Side-chain changes in a minibinder against a DUF3788 family protein

The target is a DUF3788 family protein from Bacteroidota.

Target sequence: MNETMLLREKEVIPDDHTLEMAMGIVYPVYHKLMNIIKSEANGLTCQWNYYNDGKAWLMKAVWKKKTVFWLSVWEGYFKVGFFFTEKTITGIHELPISQMIKDSIPDARPVGRLIPLSINVEKTDQTDDLIQLVNYKKHLK

Starting binder sequence: SAEEFFRDLKKRADKLIDFVKNTKQLTVDQIPLTFSFLAYLQEDLDDFVEDNPDEYDIIDEARKLLKELEKVINKKVEFN

Here is the predicted structure of the unmutated complex.
């Protein structure tokens, strides 16, 4: 039920109005997050693209040349996806973020040695943890 | 050795090219993964260049390889 992805139509451009309609009560959380990461202090830019293969609009959040996270819209939440390596995943455990996120790190089969960390965002109180992850990813060498 | 680095990079890049070309439709999870895999290869090359700045021929070939990979991925997923 909560696995229904939204923004699947190429012609439905994800402008602010469309995002508000699609996200509903979650939109204020998205809007707050976007304001923080796009601020001068954080400096991320966000790019929405439609991908014919996936038949979905996905957002990429970028700092300089570094992809920080990917975002997709689902019924009742938006999903924020990070990719780390075996070398960089260990620092996540040192961050002051919820244990639930730390426990969600998969013992995943390495695909090009990448470890996905995915967060379903539904509530404003998740924003601080997301910013911790964003800052951690931004400053990885 | 520099030749071992390039052989490994080429093997990984060719594998990704092959995967992209032979996959009928990439899923919503596979698209970010594919781009992230490319980014990882690009970071590995940047590290190699920093440590081996005089390996001009290998660096040039590696850059051409990753540029070709990027084109293949972009063409496959087509922003459209």
């Amino acid at each position: 039920m909560n696995e229904t992805m939204l923004l699947r139509e190429k012609e439905v451009i994800p402008d602010d109005h469309t995002l508000e309609m699609a996200m509903g009560i979650v939109y204020p959380v998205y809007h707050k997050l976007m304001n923080i990461i796009k601020s001068e202090a954080n400096g991320l830019t966000c790019q929405w693209n439609y991908y014919n293969d996936g038949k979905a609009w996905l957002m990429k959040a970028v700092w300089k040349k570094k992809t920080v996270f990917w975002l997709s819209v689902w019924e009742g939440y938006f999903k924020v996806g990070f990719f780390f390596t075996e070398k960089t995943i260990t620092g996540i455990h040192e961050l002051p973020i919820s244990q639930m996120i730390k426990d969600s790190i998969p013992d995943a089969r390495p695909v090009g040695r990448l470890i996905p960390l995915s967060i379903n965002v539904e509530k404003t109180d998740q924003t601080d943890d997301l910013i911790q992850l964003v800052n951690y990813k931004k400053h990885l060498k | 050795s520099a030749e071992e680095f390039f052989r490994d990079l080429k093997k990984r890049a060719d594998k990704l090219i092959d995967f992209v070309k032979n996959t009928k439709q990439l899923t919503v999870d596979q698209i970010p993964l594919t781009f992230s895999f490319l980014a990882y290869l690009q970071e590995d090359l940047d590290d190699f260049v920093e440590d081996n700045p005089d390996e001009y021929d290998i660096i040039d070939e590696a850059r051409k390889l990753l540029k070709e990979l990027e084109k293949v991925i972009n063409k496959k997923v087509e922003f459209n």

All structures and changes in binding described here are computational predictions, unconfirmed by experiment.

The first design changes the binder by L26→K + V28→H + S36→W. In the starting binder, which serves as the parent, L26 lies in a loop against the target's D53 and G54. In helix 2, V28 contacts the target's M5 and G54, and S36 its F83. The combination is expected to reduce affinity greatly and is discarded. No reliable bound arrangement emerges. Tryptophan may be too large for the space beside F83, but the changes cannot be judged separately.

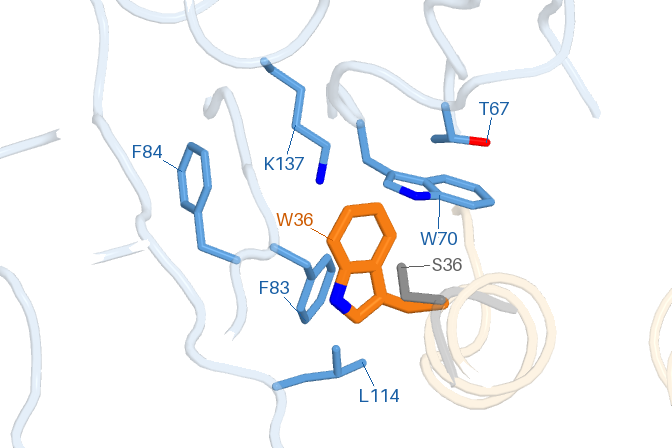
S36→W overlaid on the parent's pose near target W70, F83 and L114, with the old side chain gray, the new one orange and target residues blue. Each close-up shows one of several predicted models, with close polar atoms joined by dashes; a bond that most other predictions lack is treated as absent in the text.

P32→M replaces a helix 2 proline that rests against the target's L58, W70 and F83. Affinity is expected to stay about the same, and the parent is retained. Methionine keeps W70 and F83 but loses L58, while binder E78 gains a backbone hydrogen bond to target N52. The aromatic patch seems able to accommodate a longer, flexible side chain.

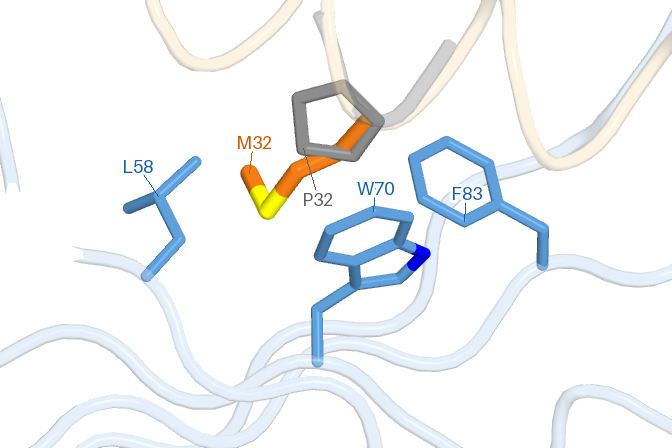
P32→M with target L58, W70 and F83.

Near the binder's C terminus, F79→D alters a loop residue that lies on the target's N49 and Y51. No appreciable change in affinity is expected, so F79 stays. The aspartate only grazes target N52, which suggests that the ring's contacts contribute little.

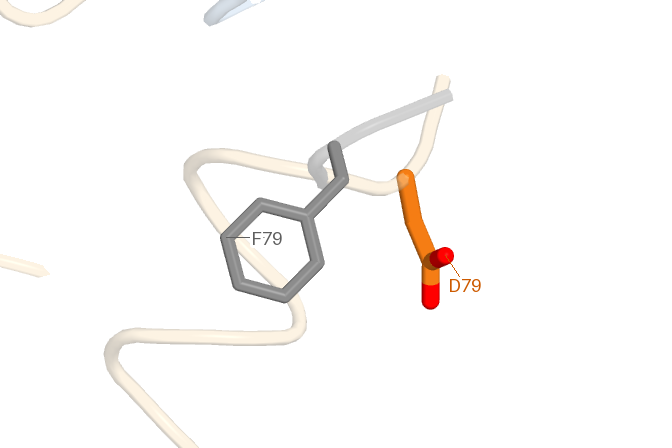
F79→D, with the parent overlaid on the new pose and no target residue near enough to show.

The next design combines A39→N + Y40→E + D47→N in helix 2. Neither A39 nor D47 has a persistent contact, whereas Y40 lies against the target's T85 and L114. This design is expected to enhance affinity greatly and becomes the parent. N39 rests on target T67 and hydrogen-bonds to the backbone of K65 and T67, E40 forms a salt bridge with target K137, and N47 brushes target K141. The unchanged binder residues E43 and D46 also gain salt bridges, to K66 and K65 respectively. A polar, acidic helix face probably suits this lysine-rich region, although each change's share is unresolved.

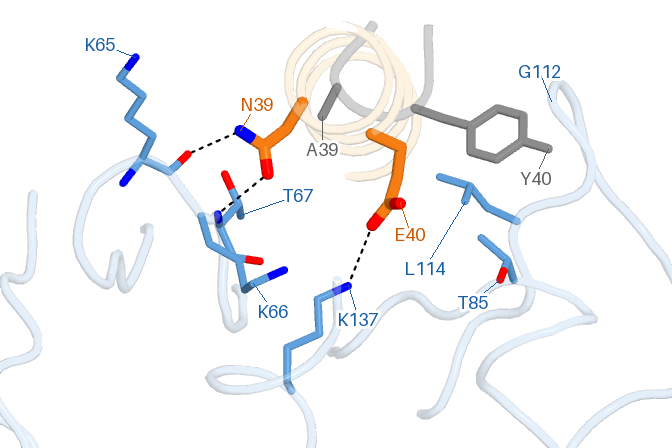
Y40→E and A39→N with target K65, K66, T67, L114 and K137.

F35→Y adds a hydroxyl to a helix 2 ring that sits against the target's Y51 and W70. The expected affinity is essentially unchanged, and the parent stands. Tyrosine keeps the same partners, and binder V77 picks up contact with target D53. The shared aromatic ring is probably what matters at position 35.

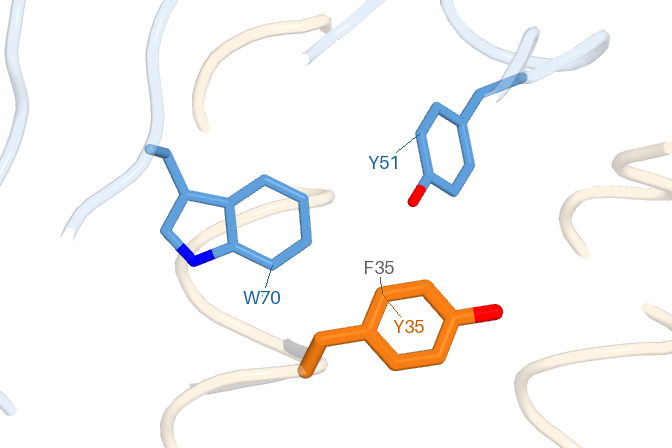
F35→Y with target Y51 and W70.

Also in helix 2, P32→Y + S36→A + E40→Q changes the proline on the target's L58, W70 and F83, a serine that contacts F83 and now hydrogen-bonds to W70, and the glutamate paired with K137. A large reduction in affinity is expected, and none of the changes is kept. Y32 retains the proline's partners, but A36 loses the hydrogen bond and Q40 the salt bridge. Binder N39 and E43 also pack less against the target. The lost polar interactions are a plausible cause, though the bulk of Y32 may contribute.

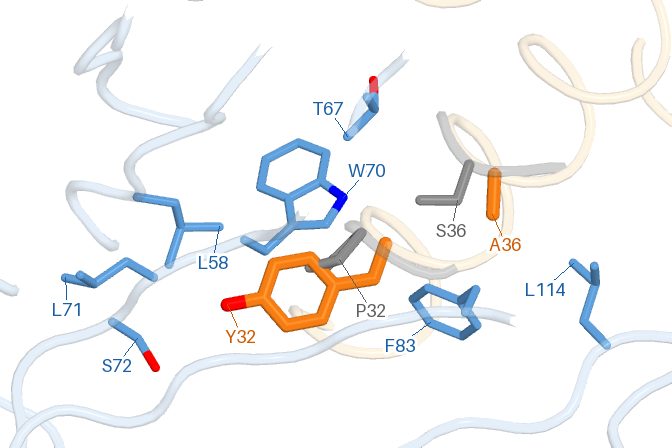
P32→Y and S36→A with target L58, W70, F83 and L114.

N80→S shortens the binder's terminal residue, which has only a glancing contact with target N52. It is expected to leave affinity much as it was and is not adopted. Serine is equally peripheral, so there is probably little to gain or lose.

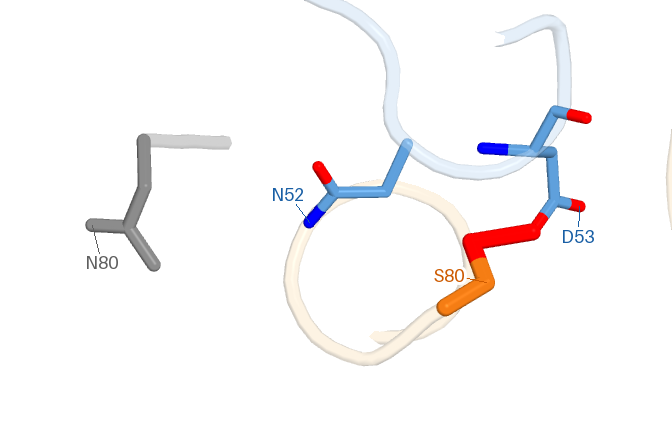
N80→S near target N52 and D53, with the parent overlaid on the new pose.

V28→I enlarges a helix 2 residue that, in this parent, contacts the target's M5. Expected affinity remains similar, so valine is retained. Isoleucine also reaches the target's G54, A56 and L58, while binder E78 loses its backbone hydrogen bond to N52. These effects may offset each other, and wider contact alone evidently does not ensure a better prediction.

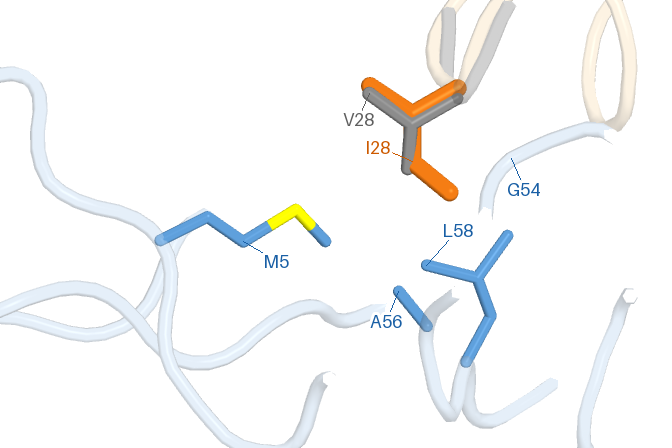
V28→I with target M5, G54, A56 and L58.

In Q25→N + N39→Y + E43→P, the loop residue Q25 starts out hydrogen-bonded to the backbone of target D53, N39 to that of K65 and T67, and E43 paired with K66. The design is expected to reduce affinity sharply and is set aside. N25 scarcely reaches D53, Y39 lies on T67 without the hydrogen bonds, and P43 has no lasting contact. Binder D46 loses its salt bridge to K65 as well. Beyond these losses, a proline at this point may distort helix 2, since it cannot donate a backbone hydrogen bond.

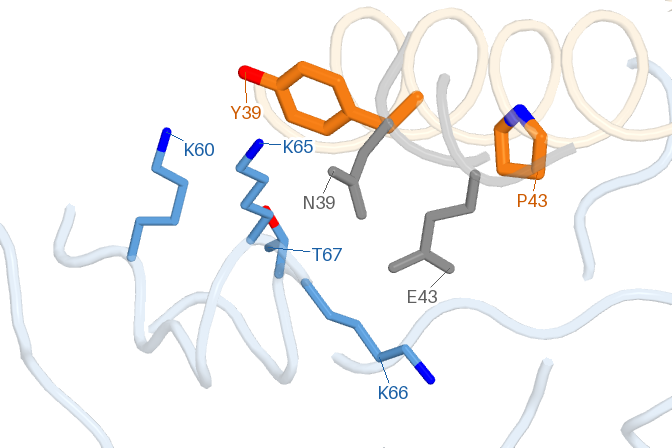
N39→Y and E43→P with target K65, K66 and T67.

L26→E + N39→D + E50→R alters the leucine on target D53, the asparagine bonded to the K65 and T67 backbone, and a helix 2 glutamate paired with target K141. Affinity is expected to fall steeply, and the parent is unchanged. E26 makes only faint contact, D39 hydrogen-bonds to T67 but loses the backbone bonds, and R50 finds no partner. The binder's S36 hydrogen bond and E43 salt bridge disappear too. Aspartate lacks the amide that can donate to backbone carbonyls, and the other changes bring like charges toward D53 and K141, so any of them could contribute.

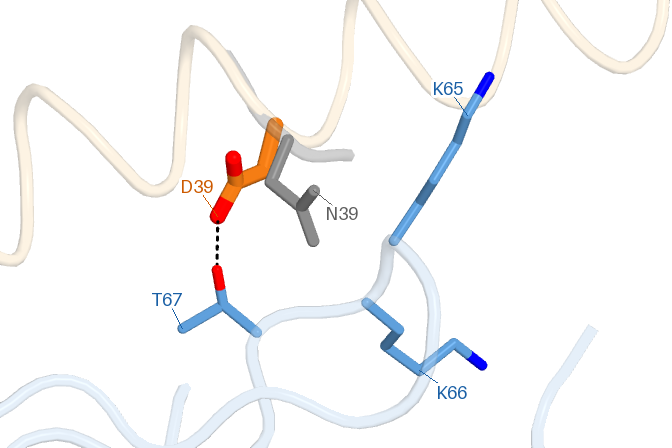
N39→D with target K65, K66 and T67.

N39→S changes only the asparagine that rests on target T67 and bonds to the K65 and T67 backbone. It is expected to reduce affinity, so N39 is kept. Serine just skims those residues. It can form hydrogen bonds but is probably too short to do so here. Together with the tyrosine and aspartate designs, this suggests that the site favors both the reach and the amide of asparagine.

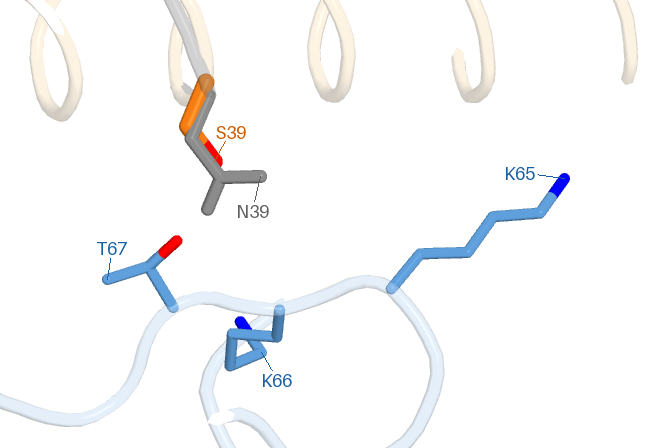
N39→S with target K65, K66 and T67.

L26→W + E43→L + E78→L replaces the leucine on target D53, the glutamate paired with K66, and a helix 3 residue whose backbone bonds to N52. Little difference in affinity is expected, and the parent remains. W26 contacts and hydrogen-bonds to D53, L43 lies along K65 and K66, and L78 adds contact with target Y51 while keeping its backbone bond. Binder I31 loses its contact with D53, and K76 its salt bridge. New packing may compensate for lost charge pairs, as lysine's hydrocarbon stem can support a leucine.

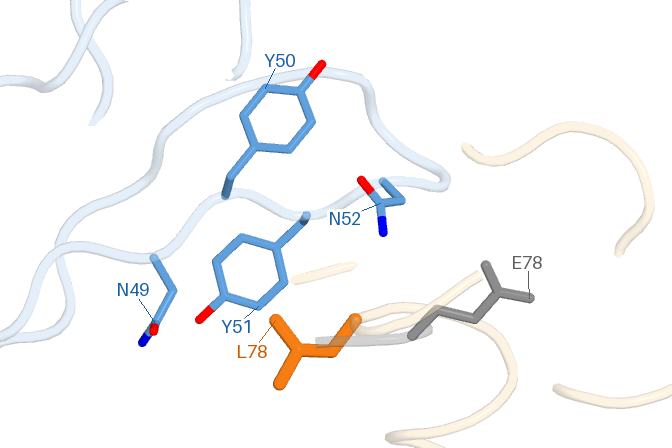
E78→L with target N49, Y50, Y51 and N52.

P32→Q places an amide where the helix 2 proline meets the target's L58, W70 and F83. This change is expected to enhance affinity, and the design becomes the parent. Glutamine keeps W70 and F83 and gives up L58. Methionine did the same without benefit, albeit in an earlier parent, so neither the contacts nor the removal of proline readily explains the gain.

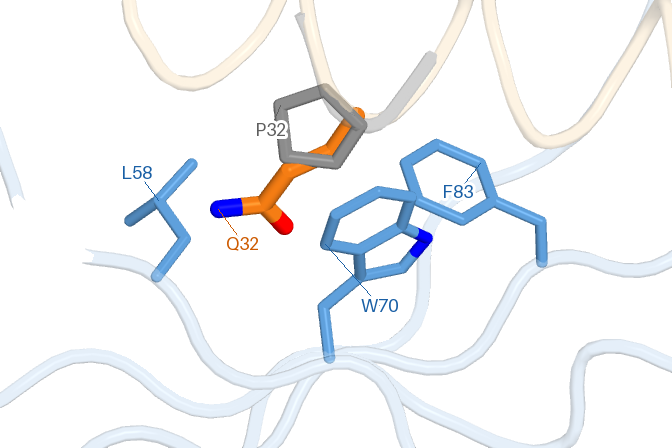
P32→Q with target L58, W70 and F83.

K24→P + N52→F + D54→E changes binder loop residues that have no sustained contact with the target. Affinity is expected to be largely unaffected, and the changes are dropped. P24 grazes target D53, while binder F52 and E54 remain unengaged. These positions probably lie too far from the interface to matter much.

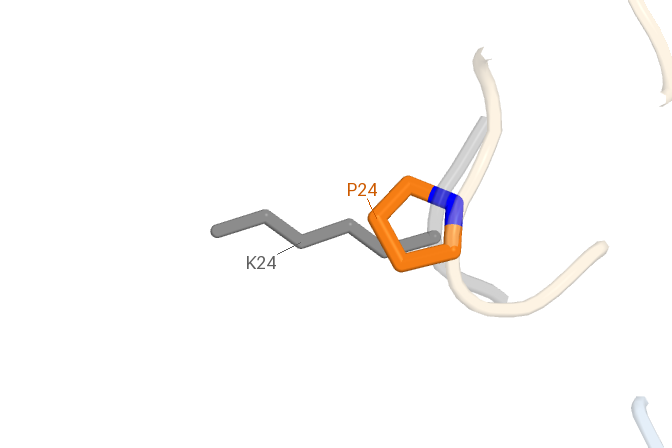
K24→P, with no target residue close enough to be drawn.

E78→L is now made alone, at a helix 3 position that in the present parent only brushes target N52. The expected affinity matches that of the parent, which is retained. Leucine contacts target Y51 and forms a backbone hydrogen bond to N52, but binder L26 loses its packing against D53. A gain in one place may be balanced by a loss nearby.

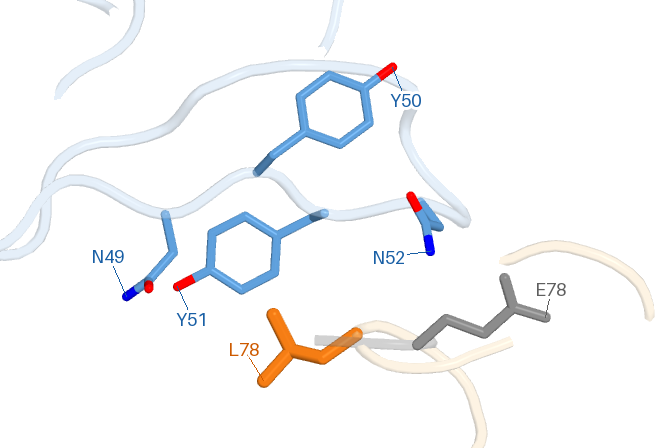
E78→L with target N49, Y50, Y51 and N52.

L26→A + N39→L + E50→I substitutes the leucine on target D53, the asparagine that contacts K66 and T67 and bonds to the K65 and T67 backbone, and the glutamate paired with K141. The design is expected to reduce affinity substantially and is not carried forward. Its placement on the target is too uncertain to assign contacts. Leucine cannot supply the side-chain hydrogen bonds of N39, which would fit the serine result, but the other changes also remove packing and charge.

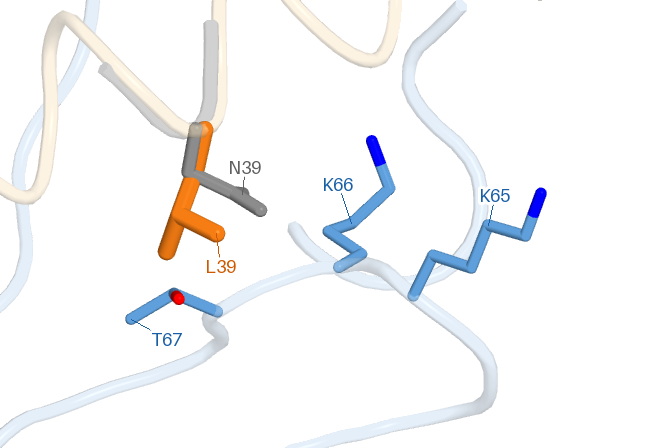
N39→L overlaid on the parent's pose, with target K65, K66 and T67.

V77→A trims a helix 3 side chain that lies against the target's Y51. Affinity is expected to hold roughly steady, and the parent is kept. Alanine loses that contact but makes a backbone-to-backbone hydrogen bond with target N52, suggesting that main-chain contact can stand in for valine's packing.

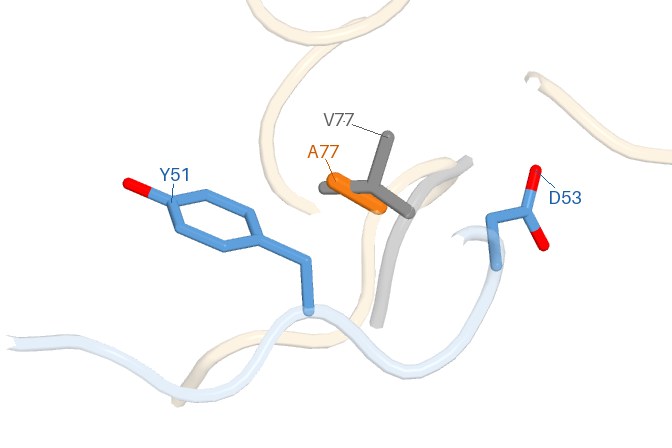
V77→A with target Y51 and D53.

L26→P + D29→R + F79→A changes the loop leucine whose backbone bonds to target D53, a helix 2 aspartate at the edge of F83, and the ring on Y51. A severe reduction in affinity is expected, so the parent stays. No dependable complex is predicted. Since F79→D was tolerated earlier, the other changes are the likelier causes. Proline could disturb the loop's backbone bonding to D53, though an effect of R29 cannot be excluded.

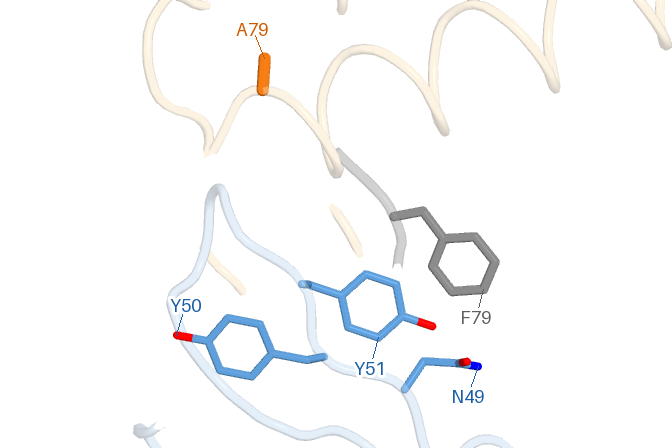
F79→A overlaid on the parent's pose, with target N49, Y50 and Y51.

Y56→K + V77→E + E78→L falls within helix 3, where Y56 has no regular target contact, V77 rests on target Y51, and E78 grazes N52. The combination is expected to enhance affinity and is adopted. Binder K56 remains unengaged. E77 hydrogen-bonds with the target's N52 and D53, largely through backbone atoms, despite lying near the like charge of D53. L78 covers the target's N49 and Y51, and binder K76 and F79 gain backbone bonds to N52. Because E78→L alone made little difference, the benefit probably involves the other changes, perhaps by seating the helix end more closely against the target.

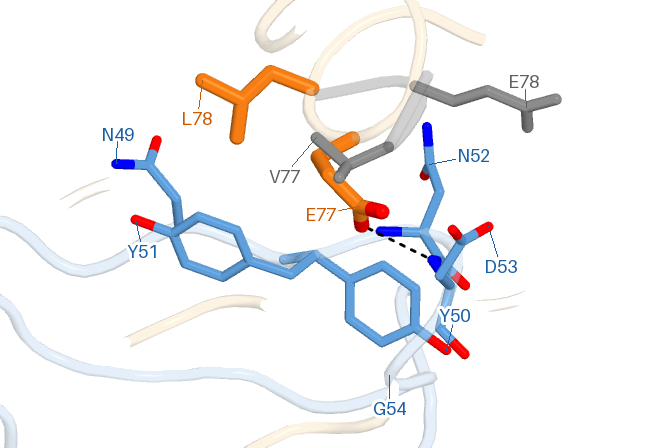
V77→E and E78→L with target N49, Y51, N52 and D53.

This design is the best overall. It carries P32→Q + A39→N + Y40→E + D47→N + Y56→K + V77→E + E78→L and is expected to enhance affinity greatly over the starting binder, with a confidently predicted interface.

Final binder sequence: SAEEFFRDLKKRADKLIDFVKNTKQLTVDQIQLTFSFLNELQEDLDNFVEDNPDEKDIIDEARKLLKELEKVINKKELFN

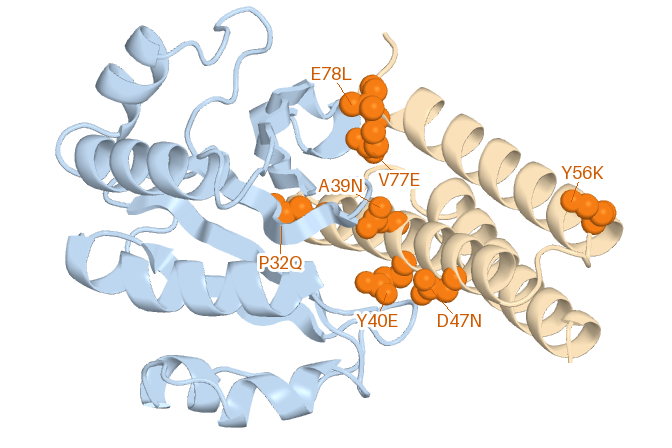
The final complex, with the target pale blue, the binder pale orange and side chains that differ from the start shown as orange spheres.

The predictions favor a binder whose helix 2 covers the target's nonpolar surface and continues into its lysine-rich region. On the nonpolar surface, binder V28, I31, L33, F35 and F37 provide hydrophobic contact with target residues including M5, Y51, L58, W70, F83 and L114. Position 28 accepts valine or isoleucine, and position 35 phenylalanine or tyrosine. Against W70 and F83, glutamine is preferred at 32, beside a small hydrogen-bonding serine at 36.

Further along, asparagine at 39 is the best-supported requirement, reaching the backbone of target K65 and T67. Acidic residues at binder positions 40, 43 and 46 complement K137, K66 and K65, although leucine at 43 is tolerated in one combination. Around the target's N52 and D53, the predictions favor Q25 and a large residue at 26, together with backbone hydrogen bonds from binder positions 76 to 79 and leucine at 78 against Y51. The side chains at 79 and 80 appear to matter little.

Shortening N39 to serine is best avoided. On weaker evidence, since they occur only in combinations, so are other replacements of N39, tryptophan or alanine at 36, tyrosine at 32, proline at 43, small, charged or proline residues at 26, and loss of the acid at 40 or 50.